# Fitting a nanobody to a helical face of DsrE

How can a binder cover exposed hydrocarbon when charged side chains crowd its edges? That was the problem posed by the sulfur reduction protein DsrE from a candidate division NC10 bacterium. The site combined valine, leucine and an alanine-rich loop with arginine, lysine and glutamate, which are costly to strip of water.

The target sequence: MGKQVTVLIRRPPLNSDKAAEGLRVAVGYTLAAGQRVTACFVGDGVYAAGPLQPAVVGAPELEKHLTTLKELGHRLVGDASAVRERPGLTLRPEVELLEPAEILDLLTVSDLVVPF

The starting nanobody, numbered sequentially along its chain like the target: QVQLVESGGGLVQPGGSLRLSCAASGIISYIESMGWYRQAPGKQRELVARSDIEGKIYYADSVKGRFTISRDNDKSTVYLQMNSLKPEDTAVYYCNILYDPEGPFDFDLSWGQGTQVTVSS

All structures here were computed, and every verdict on binding was a prediction drawn from a modelled interface, never a measurement.

The nanobody's CDR2 loop began against the target's Leu31 to Gly34, while CDR3 lay across the helices bearing Val27 and Lys64. Each candidate carried substitutions in the binder and was compared with the incumbent, the best design up to that point.

## CDR3 and the helices

The first candidate combined Leu98Glu and Asp108Thr in CDR3. Leu98 had rested on the target's Val27 and Leu31, and Asp108 had formed a salt bridge with its Lys64. The pair underperformed in silico, and the starting design stayed. No reliable binding geometry emerged. Putting charge against hydrocarbon and giving up an ion pair were both plausible costs.

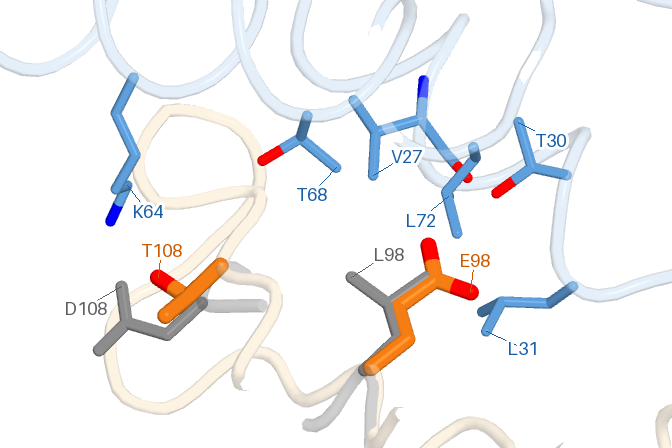
Leu98Glu and Asp108Thr laid onto the earlier pose, with old side chains gray, new ones orange, and target residues including Val27, Leu31 and Lys64 blue. Here and below, any dashes link polar atoms that lie close in one sampled model; a bond that most other predictions lack is treated as absent in the text.

## Around the target's Leu31 and Leu72

Asp52Tyr and Tyr58Asp came together in CDR2. Asp52 had touched the target's Ala32 and Ala33, hydrogen bonding to the latter's backbone, while Tyr58 had covered Ala33 and Gly34. This candidate came out far ahead in the prediction and became the incumbent. Tyr52 spanned Leu31 and both alanines, and Asp58 touched Ala33 and bonded to Gly34's backbone. The exchange may have matched ring to hydrocarbon and carboxylate to backbone, though the credit could not be divided.

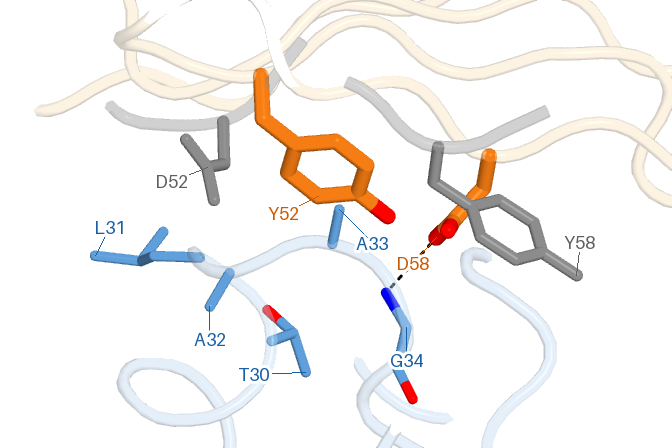
Asp52Tyr and Tyr58Asp beside the target's Leu31, Ala32, Ala33 and Gly34.

In CDR1, Glu32Tyr replaced a glutamate that lay against the target's Leu31. The predicted effect was strongly positive, and the substitution was carried forward. Tyr32 met the same leucine, while some CDR3 contacts rearranged. An aromatic ring probably made a better cover for leucine than a carboxylate that needed to stay hydrated.

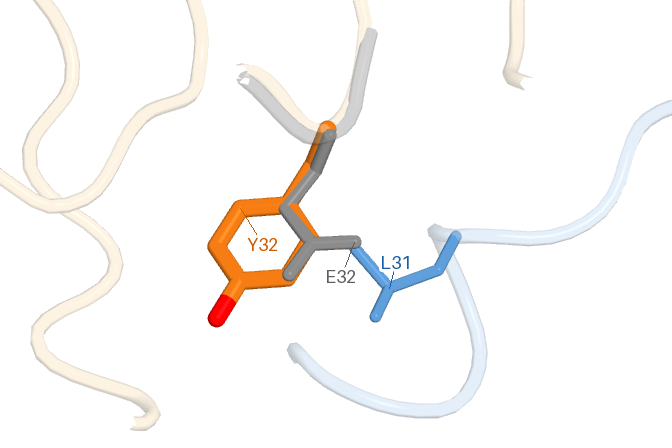
Glu32Tyr beside the target's Leu31.

Asn96His altered the base of CDR3, where asparagine only grazed the target's Leu72. It came out behind in the prediction and was dropped. Histidine grazed Leu72 too, and the binder gained contacts elsewhere, so the contacts did not explain the loss.

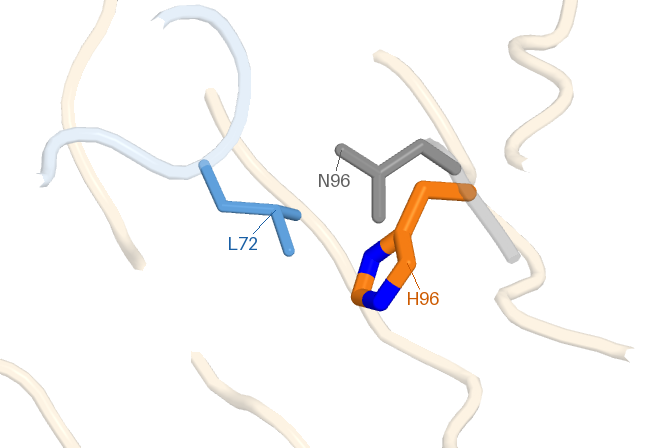
Asn96His near the target's Leu72.

Tyr52Thr removed the ring spanning the target's Leu31, Ala32 and Ala33. The candidate underperformed the incumbent in silico. Threonine reached only Leu31, and the binder's Phe107 lost its own contact with that leucine. As a lone substitution, this suggested that tyrosine's broad coverage mattered. A new hydrogen bond from the binder's Arg50 to the backbone of the target's Thr30 did not compensate.

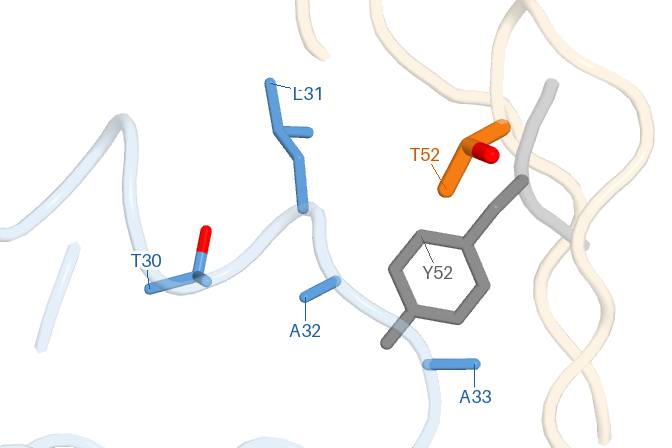
Tyr52Thr beside the target's Thr30, Leu31, Ala32 and Ala33.

Asp58Trp and Leu98Phe introduced aromatic rings. Asp58 had touched the target's Ala33 and bonded to Gly34's backbone; Leu98 by now only skimmed the surface around Val27, Leu31 and Leu72. The predicted effect was strongly negative. Phe98 settled against those nonpolar residues, but Trp58 found no lasting partner, and the binder's framework Tyr37 lost its packing and hydrogen bond at Leu72. Those losses may have outweighed the added packing.

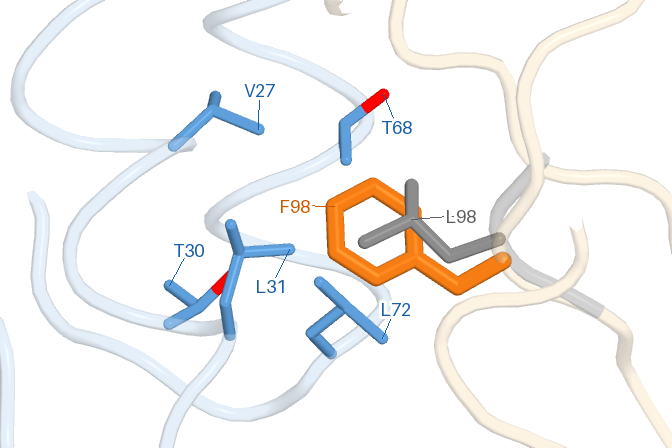
Leu98Phe among the target's Val27, Leu31 and Leu72.

## CDR2 and the tip of CDR3

Tyr52Ala, Asp58Gln and Phe105Leu were tried together. The CDR2 pair had covered the target's Leu31 to Gly34, and Phe105's backbone had bonded to its Arg24. The candidate came out behind in the prediction. Ala52 kept only Leu31, Gln58 touched Gly34 without the hydrogen bond, and Leu105 merely brushed Arg24. Any of these losses could have contributed, despite new contacts between the binder's Arg50 and the target's Thr30.

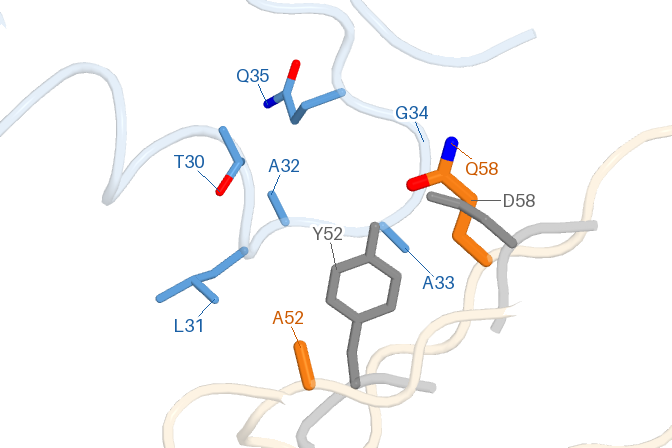
Tyr52Ala and Asp58Gln along the target's Leu31 to Gly34.

Tyr52Thr returned alongside Asp106Gly. The tyrosine had covered the target's Leu31 and neighbouring alanines, and Asp106 had made a backbone hydrogen bond with its Lys64. In silico, the combination underperformed. Thr52 touched Leu31 and bonded to its backbone but missed the alanines, while Gly106 held no persistent contact. Since threonine alone had already fallen behind, glycine's share was unclear.

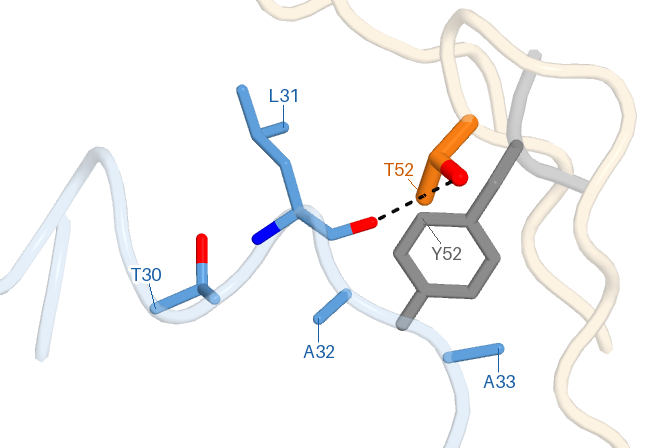
Tyr52Thr against the target's Leu31, Ala32 and Ala33.

Another candidate joined Tyr52Asn, Phe105Trp and Phe107Tyr. Tyr52 had spanned the target's Leu31 to Ala33, Phe105 had bonded to Arg24, and Phe107 had lain against Arg24, Val27, Gly28, Leu31 and His65. It came out far behind in the prediction. Asn52 scarcely reached Leu31, and Trp105 kept the backbone bond. Tyr107 gained hydrogen bonds to Lys64, His65 and Thr68 but left Gly28 and Leu31. Polar bonds apparently did not repay the lost nonpolar coverage.

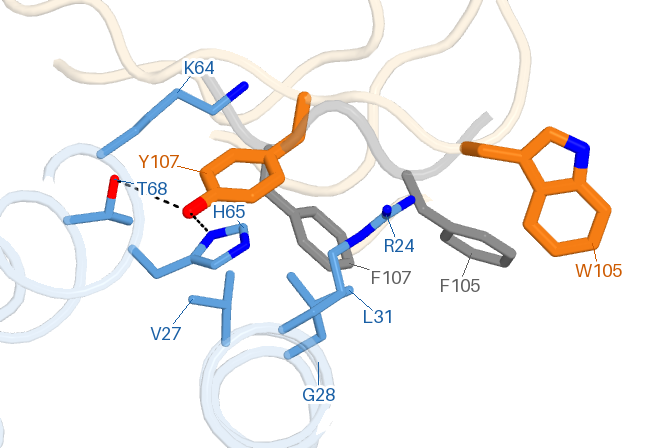
Phe107Tyr and Phe105Trp near the target's Arg24, Val27, Leu31, His65 and Thr68.

Phe105Tyr added a hydroxyl to a residue that met the target's Arg24 through its own backbone. The predicted effect was neutral, so the incumbent kept phenylalanine. The hydrogen bond persisted, as might be expected of a contact that did not use the ring.

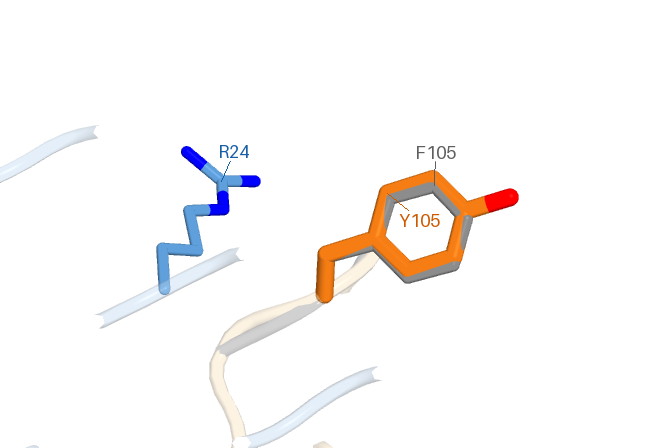
Phe105Tyr beside the target's Arg24.

Lys56Gly, Pro104Ser and Phe105Ser came as a set. Lys56 had brushed the target's Ala33, Pro104 had no regular partner, and Phe105 had supplied the backbone bond to Arg24. This candidate outperformed the incumbent in silico, and all three were carried forward. Their contacts were essentially unchanged, though the backbone bond with the target's Lys64 passed from the binder's Asp106 to Phe107. The loops may have settled more comfortably, but the contacts offered no clear explanation.

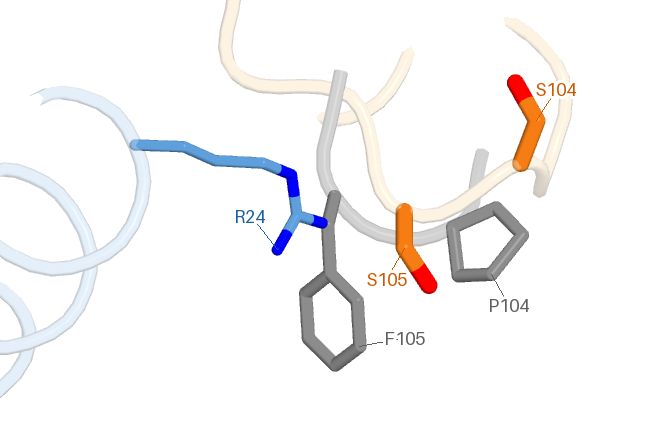
Phe105Ser and Pro104Ser near the target's Arg24.

Tyr52Asp and Gly56Leu replaced the ring over the target's Leu31 to Ala33 and the glycine just skirting Ala33. The predicted effect was large and negative. Asp52 hardly touched Leu31, and Leu56 got no better hold on Ala33. Lost coverage at position 52 was a likely contributor, though leucine may have had its own cost.

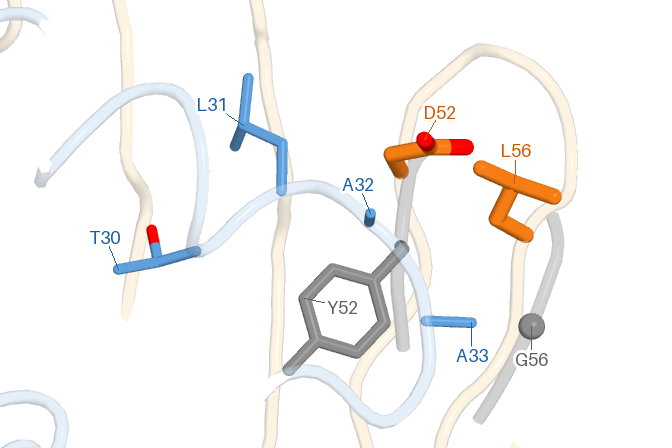
Tyr52Asp and Gly56Leu near the target's Leu31, Ala32 and Ala33.

## The nonpolar face and its rim

Tyr32Val and Phe107Leu exchanged rings for aliphatic side chains. Tyr32 had covered the target's Leu31, while Phe107 had stretched across Arg24, Val27, Gly28, Leu31 and His65. The pair came out behind in the prediction. Val32 still touched Leu31, but Leu107 packed on that leucine alone, though it kept the backbone bond to Lys64. Being hydrophobic was seemingly not enough without the breadth of a ring.

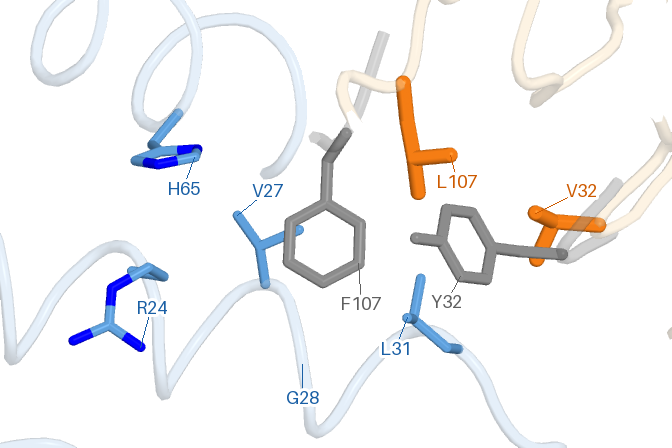
Phe107Leu and Tyr32Val by the target's Arg24, Val27, Gly28, Leu31 and His65.

Leu109Val shortened a CDR3 side chain resting on the target's Thr68 and Leu72. It underperformed in silico. Valine kept Thr68 but fell short of Leu72, and the binder's Phe107 lost its contact with Gly28 and its bond to Lys64. Leucine's extra reach probably helped seat this stretch of the loop.

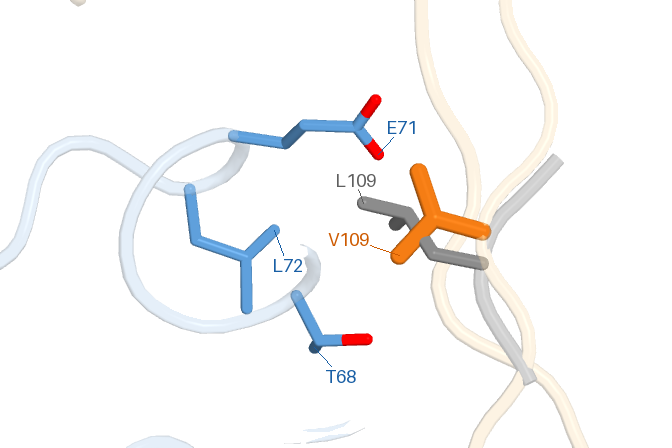
Leu109Val beside the target's Thr68, Glu71 and Leu72.

Asn96Glu, Leu98Gln and Phe107Met all fell in CDR3. Asn96 had lightly touched the target's Glu71 and Leu72, Leu98 had skimmed Thr30, Leu31, Thr68 and Leu72, and Phe107 had bridged the helices. The predicted effect was negative. Glu96 remained peripheral, and Gln98 bonded to Thr30 and packed on Leu31. Met107 retained Arg24, Val27 and Leu31 but lost Gly28, His65 and the Lys64 bond. That shrunken footprint may have contributed, as may the added acid near Glu71.

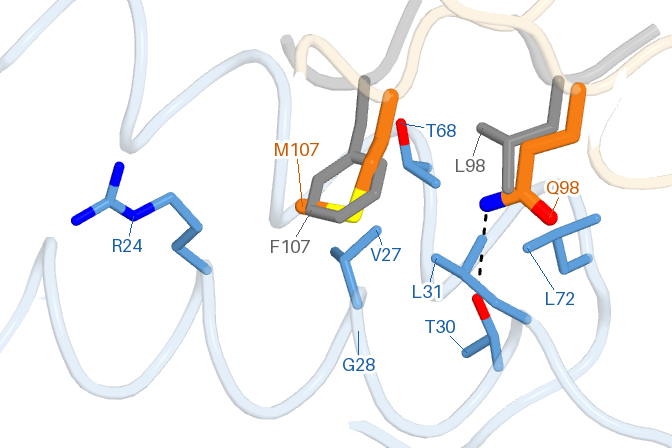
Phe107Met and Leu98Gln among the target's Arg24, Val27, Thr30 and Leu31.

Arg50Tyr and Gly56Phe put rings into CDR2, where arginine had only grazed the target's Leu72 and glycine its Ala33. The candidate came out far behind in the prediction. Tyr50 stayed marginal, Phe56 packed on Ala33, and the binder's Phe107 lost the target's His65. These modest shifts did not account for so large a drop.

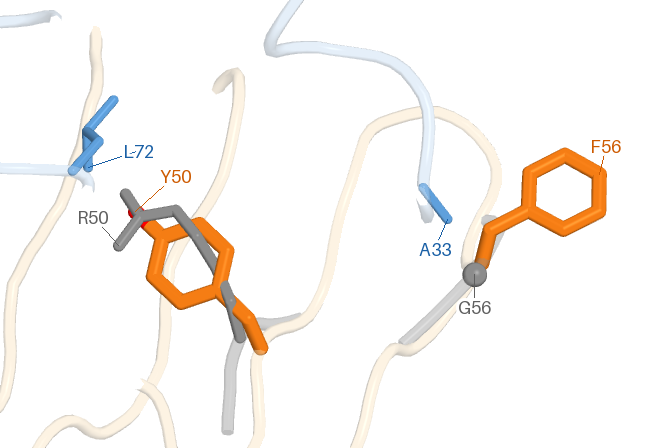
Gly56Phe and Arg50Tyr near the target's Ala33 and Leu72.

Asp106Ser removed a negative charge lying close to the target's Glu61. It came out about level in the prediction, and aspartate stayed. Serine escaped the like-charge pairing and just brushed Arg24 and Lys64. Perhaps water screened the repulsion, or the target's nearby Lys64 offset it.

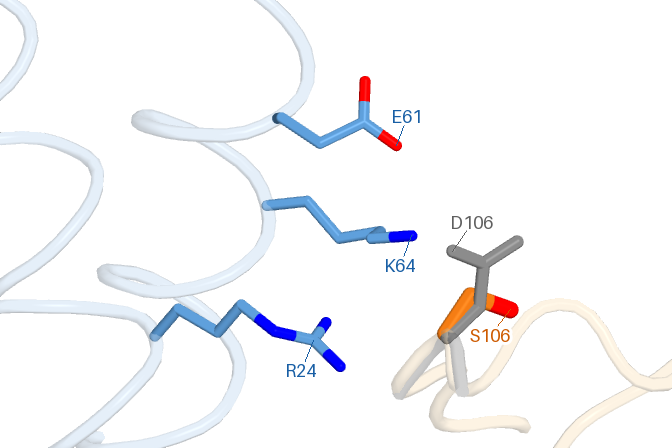
Asp106Ser among the target's Arg24, Glu61 and Lys64.

Phe107Asp and Leu109Trp changed the ring lying between the target's Val27 and His65 and the leucine resting on its Thr68 and Leu72. The pair underperformed badly in silico. The complex could not be modelled with confidence, so no new contacts could be trusted. Charge on a nonpolar surface and excess bulk nearby were both plausible causes.

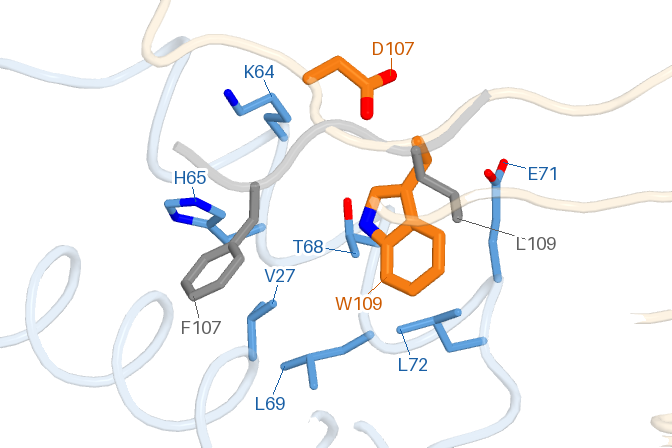
Leu109Trp and Phe107Asp laid onto the earlier pose, near the target's Val27, His65, Thr68 and Leu72.

Tyr32Trp and Tyr52Glu replaced tyrosines that both touched the target's Leu31, with Tyr52 also covering Ala32 and Ala33. The predicted effect was strongly negative. Trp32 still met Leu31, while Glu52 packed on Leu31 and Ala32 and bonded to Ala33's backbone. With so much contact retained, the cost may have lain in dehydrating the carboxylate or accommodating the larger ring.

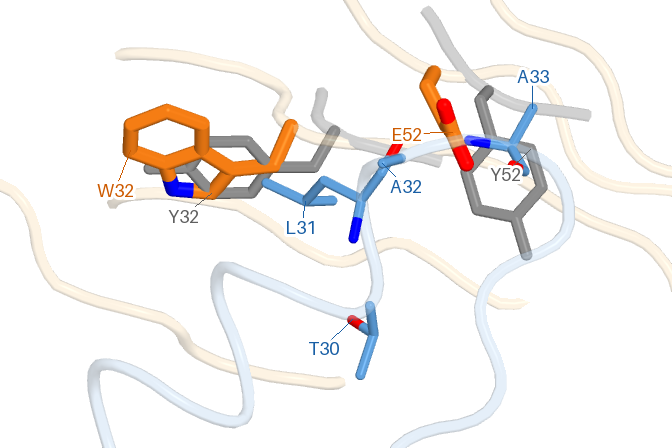
Tyr52Glu and Tyr32Trp beside the target's Leu31, Ala32 and Ala33.

## The whole interface

The best design overall carried Glu32Tyr, Asp52Tyr, Lys56Gly, Tyr58Asp, Pro104Ser and Phe105Ser. It came out far ahead of the starting nanobody in the prediction, with a confidently modelled interface.

Its sequence: QVQLVESGGGLVQPGGSLRLSCAASGIISYIYSMGWYRQAPGKQRELVARSYIEGGIDYADSVKGRFTISRDNDKSTVYLQMNSLKPEDTAVYYCNILYDPEGSSDFDLSWGQGTQVTVSS

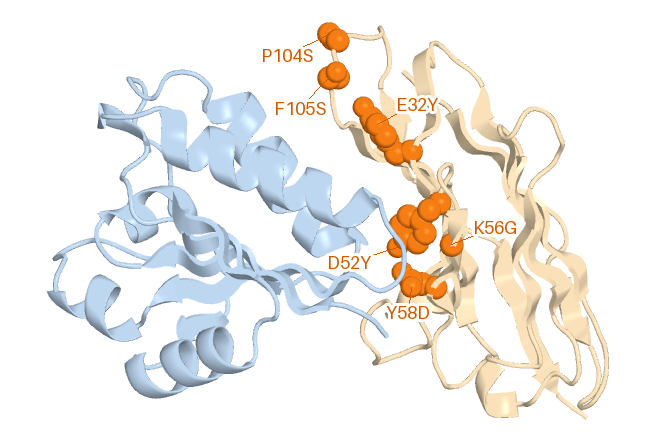
The final complex, with the target pale blue, the binder pale orange, and side chains that differ from the start as orange spheres.

Above all, the predictions favored aromatic cover around the target's Leu31: tyrosine at binder position 32, tyrosine at 52 reaching the alanines, and phenylalanine at 107 bridging the helices. They also favored a full-length leucine at 109, over Thr68 and Leu72. Single substitutions supported positions 32, 52 and 109, whereas 107 was only changed in combinations.

Around that core, the favored design kept polar partners: Asp58 for the target's Gly34 backbone, Asp108 for its Lys64, and framework Tyr37 and Trp111 for its Leu72 backbone and Glu71. None was tested alone. Binder positions 105 and 106 appeared more tolerant, and 56 ended as glycine.

The predictions argued against shrinking the core side chains, setting charge against the nonpolar face, or trading broad packing for extra hydrogen bonds. Candidates with added bulk at binder positions 56 or 58 also fell far behind, though always alongside other substitutions. What the predictions favored was a well-covered hydrocarbon patch, with charges kept at its rim.